The binder, an antibody Fv, covers a stretch of strands on bacterial hydroxymyristoyl-ACP dehydratase, along with loop residues that include two arginines. The strands offer a mix of small polar, charged and hydrophobic side chains.

Target sequence: MGNQWSLLKEIKATNGSHIEALGDVPADSPWFSGHFPGEPILPGVALVAAVKQAILEEALKKGMQLQLHSLRRVRFMQPVRPGDKLSISINSEDVGDDVSFSFKIMKKENIVSSGHMTAKKING

Starting design: VH: QVQLQESGPGLVKPSQTLSLTCSFSGFSLSAPGMDVGWIRQPSGKGLEWLAHIESNGDTYYNPSLKSRLTISKDTSKNQVSLKITSVTAADTAVYFCARIPGNSEGLQSWGQGTLVTVSS VL: DIQMTQSTSSLSASVGDRVTITCRASQSILGELNWYQQKPGKAVKLLIYWANILQSGVPSRFSGSGSGTDYTLTISSLQQEDFATYFCQQYYTDTFTFGQGTKLEIK

This is the structural model for those sequences.
Amino acid sequence: MGNQWSLLKEIKATNGSHIEALGDVPADSPWFSGHFPGEPILPGVALVAAVKQAILEEALKKGMQLQLHSLRRVRFMQPVRPGDKLSISINSEDVGDDVSFSFKIMKKENIVSSGHMTAKKING
Amino acid sequence: QVQLQESGPGLVKPSQTLSLTCSFSGFSLSAPGMDVGWIRQPSGKGLEWLAHIESNGDTYYNPSLKSRLTISKDTSKNQVSLKITSVTAADTAVYFCARIPGNSEGLQSWGQGTLVTVSS
Amino acid sequence: DIQMTQSTSSLSASVGDRVTITCRASQSILGELNWYQQKPGKAVKLLIYWANILQSGVPSRFSGSGSGTDYTLTISSLQQEDFATYFCQQYYTDTFTFGQGTKLEIK
Repeated sequence: MGNQWSLLKEIKATNGSHIEALGDVPADSPWFSGHFPGEPILPGVALVAAVKQAILEEALKKGMQLQLHSLRRVRFMQPVRPGDKLSISINSEDVGDDVSFSFKIMKKENIVSSGHMTAKKING
Repeated sequence: QVQLQESGPGLVKPSQTLSLTCSFSGFSLSAPGMDVGWIRQPSGKGLEWLAHIESNGDTYYNPSLKSRLTISKDTSKNQVSLKITSVTAADTAVYFCARIPGNSEGLQSWGQGTLVTVSS
Repeated sequence: DIQMTQSTSSLSASVGDRVTITCRASQSILGELNWYQQKPGKAVKLLIYWANILQSGVPSRFSGSGSGTDYTLTISSLQQEDFATYFCQQYYTDTFTFGQGTKLEIK
């Protein structure tokens, strides 16, 4: 069940403040159930979930737990369809007990989504 | 192909309201992610962002000018308007409108600009 | 409001030179920074967005770099048509701000 919902294929590269990741959009993804008949389009919450997954997985590798608590200026500029391949780029900066993230999702050379997230550090 | 064109009065007297219109071709203002902003440039000076309006109708204003600015859109006419009240000589500038595709791809399609002179 | 500072207002270089223009934000903007080119009598042109992504149709001699508060635009081999004023702009907040501009003059 969890693997069927995950769009995240791999995290390609990181440094302390940057994550590059790849996503796949399989045609049999449960994200397409009811969305939409005859024209399958990936819901925007699935794109946000992929970004959240990448952030949380990288934080765990650093021995940190994060609680994501806000989204801001999240945009969806193009539809994402079955078979699309996604490139996910995330910048981060620590601000006291918080971490701020800026993300961008690309399909080939075209941006499909962008936005901000904030998280609180737990058991740092 | 997206094209934007500014339309304005050319000359405005001090204390009056300046009204500007941005007309579009190649896109619909009702399309998702279609945001439009206004920027000005006084002669020999830099660029100053004034306002933008998002596809969902949310508006954002330069805080130093916010009390004098009103941005609005008319989707049936495919137009965005900016009003600046109580103008002074400091409002003399070239005024640009620009398309903002989801604010992560910058101000991509700028109009050619329209000069507005505030003079008695 | 986030202040954007381009400390160099004017810069002279020769054709073929490598040119770097700097921009500093008053707080971290997480790479949410654009670069624009303005030539007299011409519409403003977007060169670079999200700090380092080259806009379609922009020559590859232009590049962007930086993070946090410090950002640069680089022209690897200056051409005659690169005479212009260059502006940085943050979009980290909903209230956009521009740097003052750096005028590039060819000598």

Every structure and outcome here is predicted by computation, and none is measured. Numbering is sequential along each chain. Each variant is made from and compared with the reference, the best design so far, initially the starting design.

## Variant 1

What happens with heavy-chain Asn103 to Trp and Ser104 to Trp, plus light-chain Leu30 to Ser?

Result: The modelled interaction gets much weaker, and no reliable pose emerges. Light-chain Leu30, in CDR-L1, lies against target Ser92, Glu93 and Ser100 through Ser102. Serine probably covers less of this patch, while two tryptophans may crowd CDR-H3.

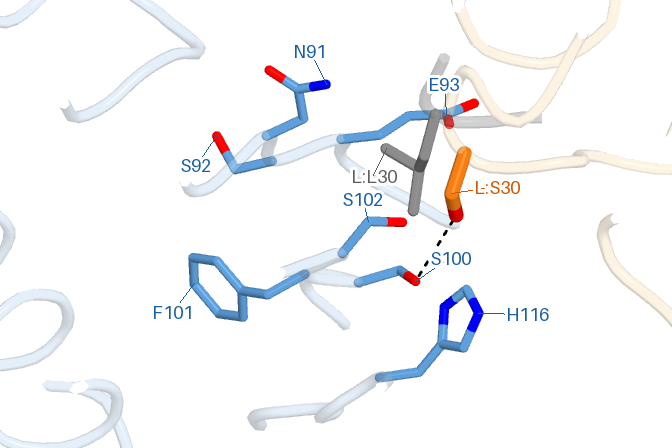
Light-chain Leu30 to Ser near target Asn91 and Phe101, with the old side chain gray, the new orange and target residues blue. Throughout, dashed lines are the polar contacts of just the one model drawn; the text follows the consensus of the predictions, so the two can differ.

## Variant 2

What about heavy-chain Gly102 to Arg and Asn103 to Asp, with light-chain Leu30 to Tyr?

Result: Predicted binding is far weaker, with no dependable placement. Heavy-chain Gly102 grazes target Arg75, so arginine there may be repelled, though any of the mutations could be responsible.

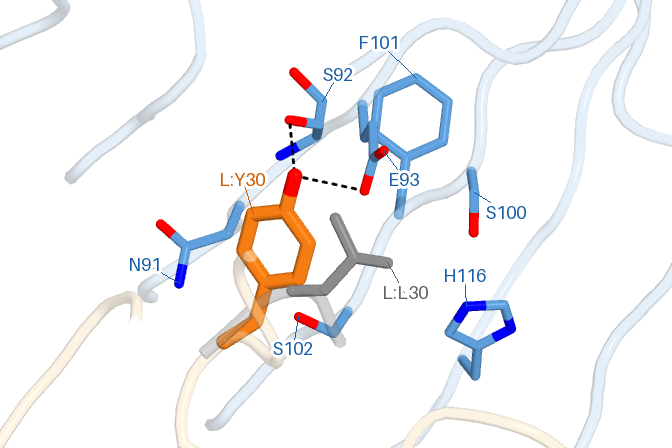
Light-chain Leu30 to Tyr near target Ser92 and Phe101.

## Variant 3

How does heavy-chain Asn103 to Asp fare with light-chain Leu30 to Ser and Trp50 to His?

Result: The modelled interaction weakens greatly, leaving the pose uncertain. Light-chain Trp50, in CDR-L2, spans target Asn91, Phe103 and Lys104 and hydrogen-bonds to Ser102. Shrinking both it and the leucine plausibly removes too much packing.

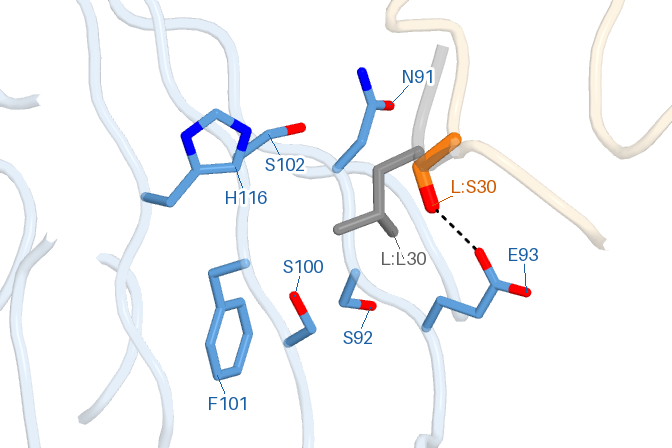
Light-chain Leu30 to Ser beside target Glu93 and Ser100.

## Variant 4

What follows from heavy-chain Gly102 to Val, with light-chain Trp50 to Phe and Tyr91 to Glu?

Result: Modelled binding becomes much weaker, with no trustworthy pose. Phenylalanine cannot supply tryptophan's hydrogen bond to target Ser102, and glutamate may unsettle the CDR-L3 backbone that holds target Arg73.

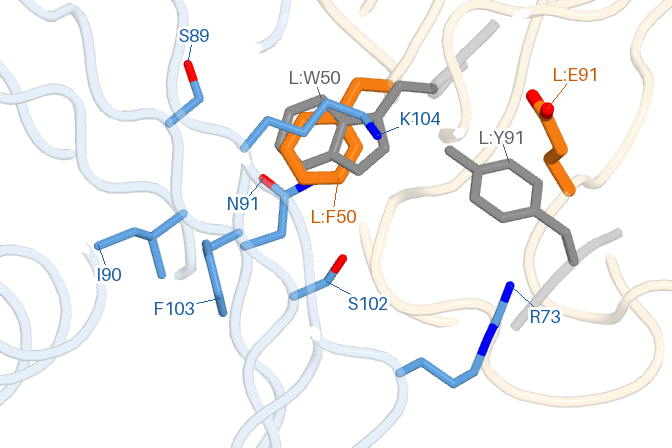
Light-chain Trp50 to Phe and Tyr91 to Glu near target Ser102 and Arg73.

## Variant 5

What comes of heavy-chain Asn103 to Glu, with light-chain Tyr91 to Phe and Tyr92 to Trp?

Result: The modelled interaction gets stronger, and this becomes the reference. Where asparagine only brushed the target, glutamate forms salt bridges with its Arg73 and Arg75. Both CDR-L3 aromatics keep their backbone hydrogen bonds to target Arg73. Light-chain Asp94 gains a bridge to target Arg75 as heavy-chain Asp35 loses one. Charge pairing may help, but is not tested alone.

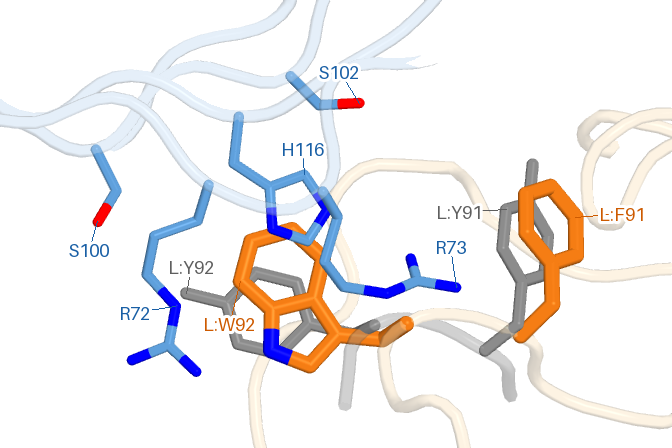
Light-chain Tyr91 to Phe and Tyr92 to Trp near target Arg73 and His116.

## Variant 6

What do heavy-chain Ser104 to Leu and light-chain Glu32 to Asn and Trp50 to Asp do?

Result: The predicted interaction is far weaker and its geometry unresolved. In the reference, light-chain Glu32 pairs with target Arg73 and hydrogen-bonds to Ser102 and His116. Asparagine lacks its charge, and aspartate probably cannot replace tryptophan against target Ile111.

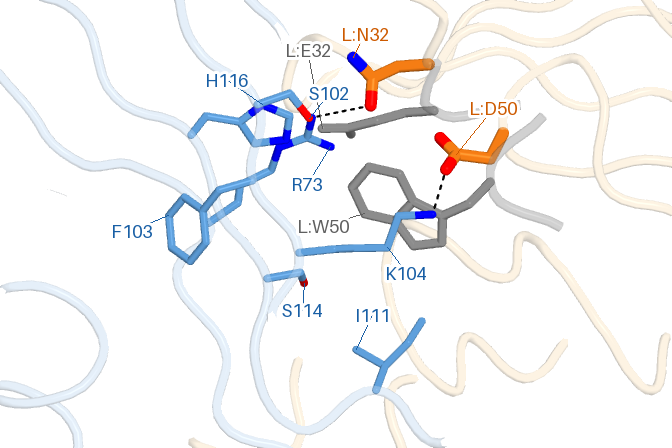
Light-chain Glu32 to Asn and Trp50 to Asp near target Arg73 and Ile111.

## Variant 7

How about light-chain Gly31 to Ala, Glu32 to Ser and Thr93 to Val?

Result: Modelled binding weakens sharply, and the pose shifts. Serine scarcely reaches target Ser102 and His116, losing glutamate's bonds. Valine gains packing against target Arg72 and His116, but heavy-chain Glu103 loses both salt bridges, and light-chain Leu30 its backbone bond to target Asn91.

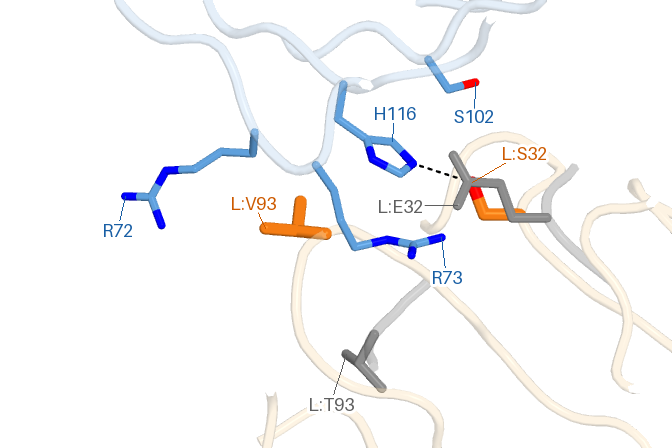
Light-chain Glu32 to Ser and Thr93 to Val near target Arg73 and His116.

## Variant 8

What does heavy-chain Gly102 to Gln do alone?

Result: The modelled interaction is about unchanged, so the reference stays. Glutamine adds packing against target Arg75, while the bridges to target Arg73 and Arg75 pass from heavy-chain Glu103 to Glu105. Light-chain Asp94 loses its bridge to target Arg75, so gains and losses may cancel.

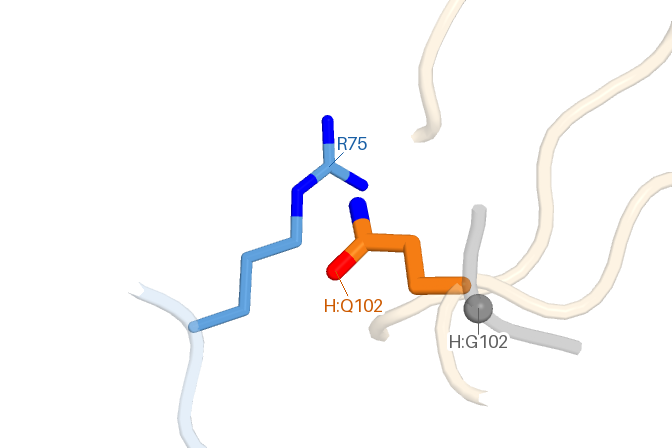
Heavy-chain Gly102 to Gln beside target Arg75.

## Variant 9

What is the effect of light-chain Trp92 to Tyr?

Result: Predicted binding gets weaker. Either residue rests against target His116 and bonds to Arg73 through its backbone, but light-chain Asp94 loses its bridge to target Arg75. This isolated reversal favors tryptophan, perhaps because its larger ring positions CDR-L3 better.

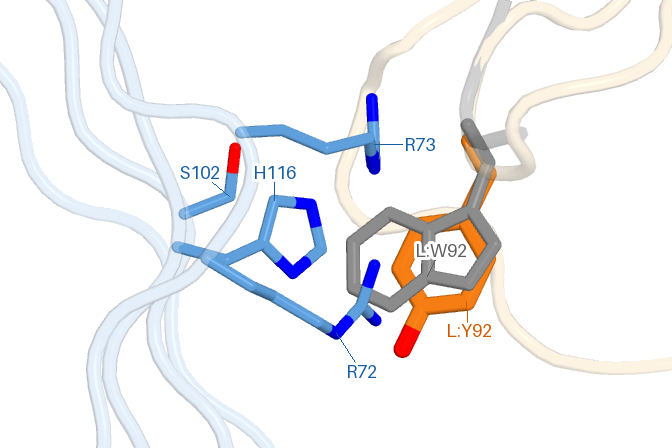
Light-chain Trp92 to Tyr near target Arg73 and His116.

## Variant 10

How does heavy-chain Ser104 to Gly fare?

Result: The modelled interaction weakens. Serine only skims target Met77, Ile111 and Ser114, and glycine only Ile111, so contacts explain little. Glycine may make CDR-H3 too flexible.

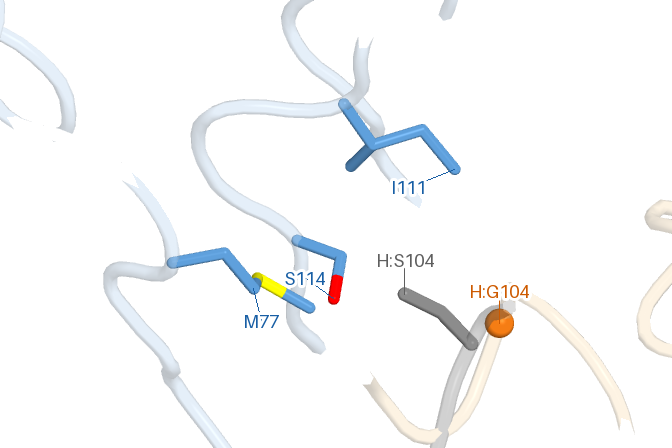
Heavy-chain Ser104 to Gly near target Met77, Ile111 and Ser114.

## Variant 11

What happens with light-chain Thr95 to Pro?

Result: A stronger modelled interaction makes this the reference. Neither residue holds a steady target contact, so proline may act by stiffening CDR-L3. Light-chain Leu30 and Glu32 gain packing against target Glu93 and Ser102 respectively, although light-chain Asp94 loses both salt bridges.

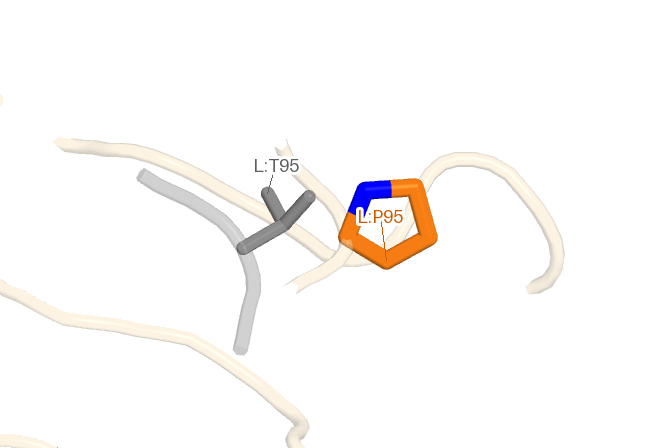
Light-chain Thr95 to Pro, with no target residue near enough to draw.

## Variant 12

What about heavy-chain Glu103 to Asn, with light-chain Trp92 to Tyr and Phe96 to Tyr?

Result: Predicted binding is much weaker. Light-chain Tyr92 lacks tryptophan's packing against target Ser100 and Ser102, and light-chain Tyr96 loosens contact with target Arg73. Heavy-chain Glu103 has no salt bridge in this reference, so lost packing seems the likelier cause.

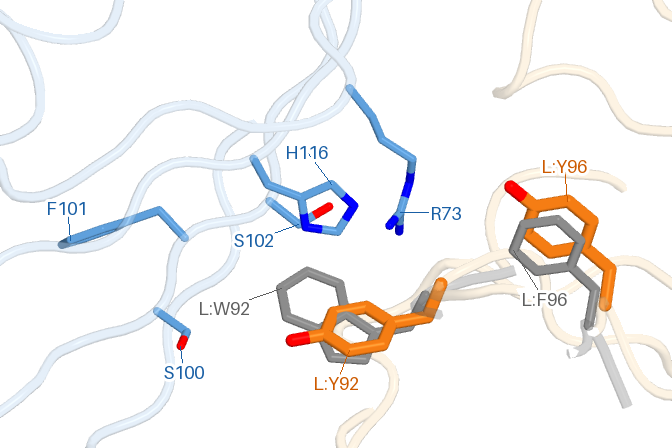
Light-chain Trp92 to Tyr and Phe96 to Tyr near target Arg73 and Ser100.

## Variant 13

What follows from heavy-chain Glu103 to Arg and Glu105 to Asp, with light-chain Gly31 to Ser?

Result: The modelled interaction becomes far weaker, without a settled pose. All three original residues touch the target only lightly, but a positive charge near its Arg75 may be repelled.

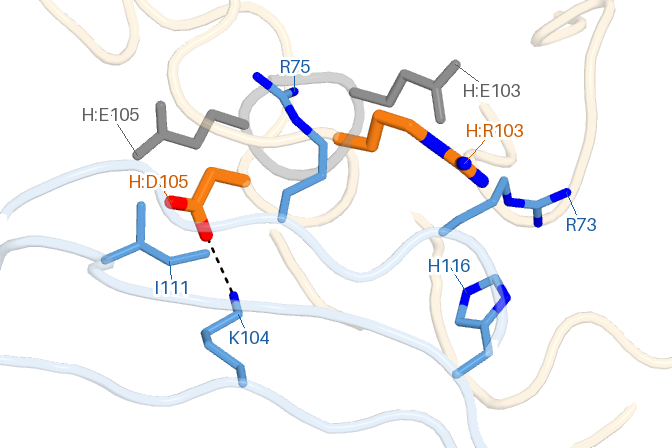
Heavy-chain Glu103 to Arg and Glu105 to Asp near target Arg75 and Ile111.

## Variant 14

How does heavy-chain Glu54 to Asp combine with light-chain Tyr49 to Pro and Thr93 to Ser?

Result: Modelled binding weakens greatly. The shorter acid in CDR-H2 loses the salt bridge to target Arg75, and the framework proline loses tyrosine's packing against target Ile111. Light-chain Trp92 also gives up its backbone bond to target Arg73.

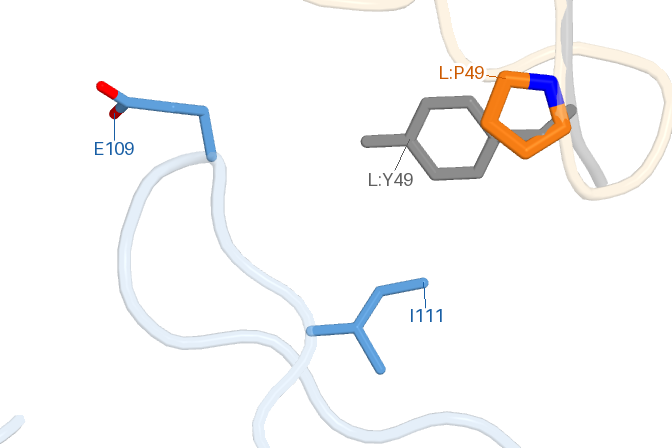
Light-chain Tyr49 to Pro near target Glu109 and Ile111.

## Variant 15

What comes of heavy-chain Gly102 to Gln and Gln108 to Asp, with light-chain Ile53 to Leu?

Result: The modelled interaction strengthens, and all three mutations enter the reference. The new glutamine packs against and hydrogen-bonds to target Arg75. Leucine keeps target Met106 and trades Lys104 for Ile111, a more hydrophobic partner. Heavy-chain Asp108 makes no steady contact, while heavy-chain Glu103 gains a bond to the backbone of target Ile111. Glutamine alone was neutral earlier, so the gain probably depends on other changes.

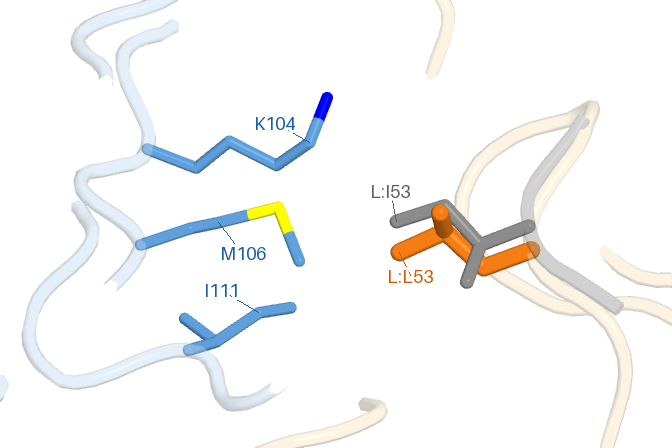
Light-chain Ile53 to Leu near target Lys104, Met106 and Ile111.

## Variant 16

What do heavy-chain Ala31 to Thr, Ile100 to His and Leu107 to Phe do?

Result: Predicted binding holds roughly level, and the reference stays. None of these positions steadily contacts the target before or after, though heavy-chain Glu54 loses its bridge to target Arg75.

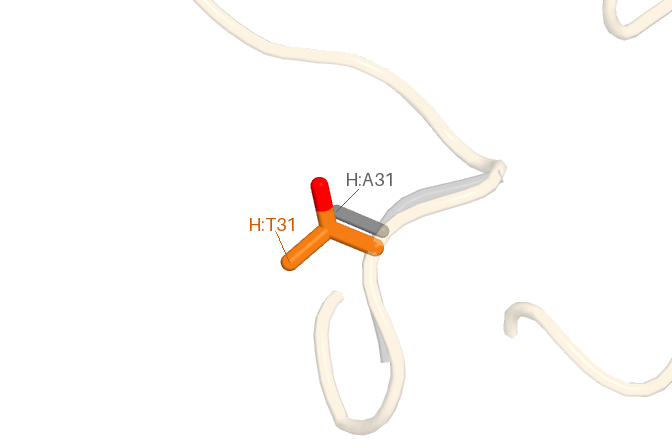
Heavy-chain Ala31 to Thr, with no target residue near enough to draw.

## Variant 17

How about heavy-chain Ala31 to Thr and Pro101 to Val, with light-chain Phe96 to Tyr?

Result: The modelled interaction is much the same, leaving the reference in place. Neither heavy-chain position engages the target. Tyrosine gains a hydrogen bond to target Arg73 as light-chain Trp92 loses one, possibly an even trade.

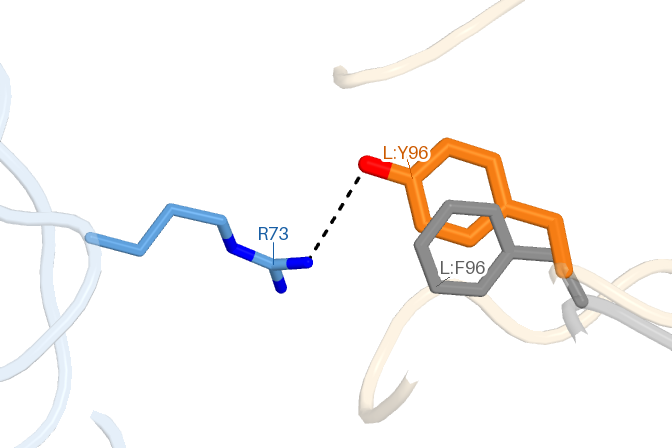
Light-chain Phe96 to Tyr beside target Arg73.

## What the predictions favor

Variant 15 is the best overall, with far stronger predicted binding than the start. It carries heavy-chain Gln102, Glu103 and Asp108, and light-chain Leu53, Phe91, Trp92 and Pro95.

Final design: VH: QVQLQESGPGLVKPSQTLSLTCSFSGFSLSAPGMDVGWIRQPSGKGLEWLAHIESNGDTYYNPSLKSRLTISKDTSKNQVSLKITSVTAADTAVYFCARIPQESEGLDSWGQGTLVTVSS VL: DIQMTQSTSSLSASVGDRVTITCRASQSILGELNWYQQKPGKAVKLLIYWANLLQSGVPSRFSGSGSGTDYTLTISSLQQEDFATYFCQQFWTDPFTFGQGTKLEIK

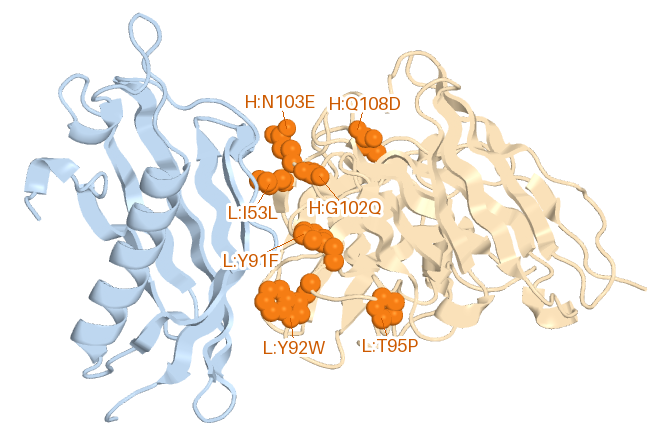
The final complex, target pale blue and binder pale orange, with side chains changed from the start as orange spheres.

On the strands, the predictions favor broad hydrophobic cover from light-chain Leu30, Trp50, Leu53 and Trp92, with light-chain Glu32 hydrogen-bonding to target Ser102 and His116. At target Arg73 and Arg75, they favor long acidic or polar side chains, heavy-chain Glu54, Glu105 and Gln102, alongside backbone bonds from light-chain Phe91 and Trp92. Heavy-chain Glu103 ends up against target Met77 and Ile111.

Individual salt bridges come and go, while light-chain Pro95 and heavy-chain Ser104 matter despite little contact, probably through loop shape. Although the evidence comes mostly from combined mutations, the predictions argue against shrinking the main light-chain contact residues, placing positive charge near the target's arginines, or putting glycine at heavy-chain position 104.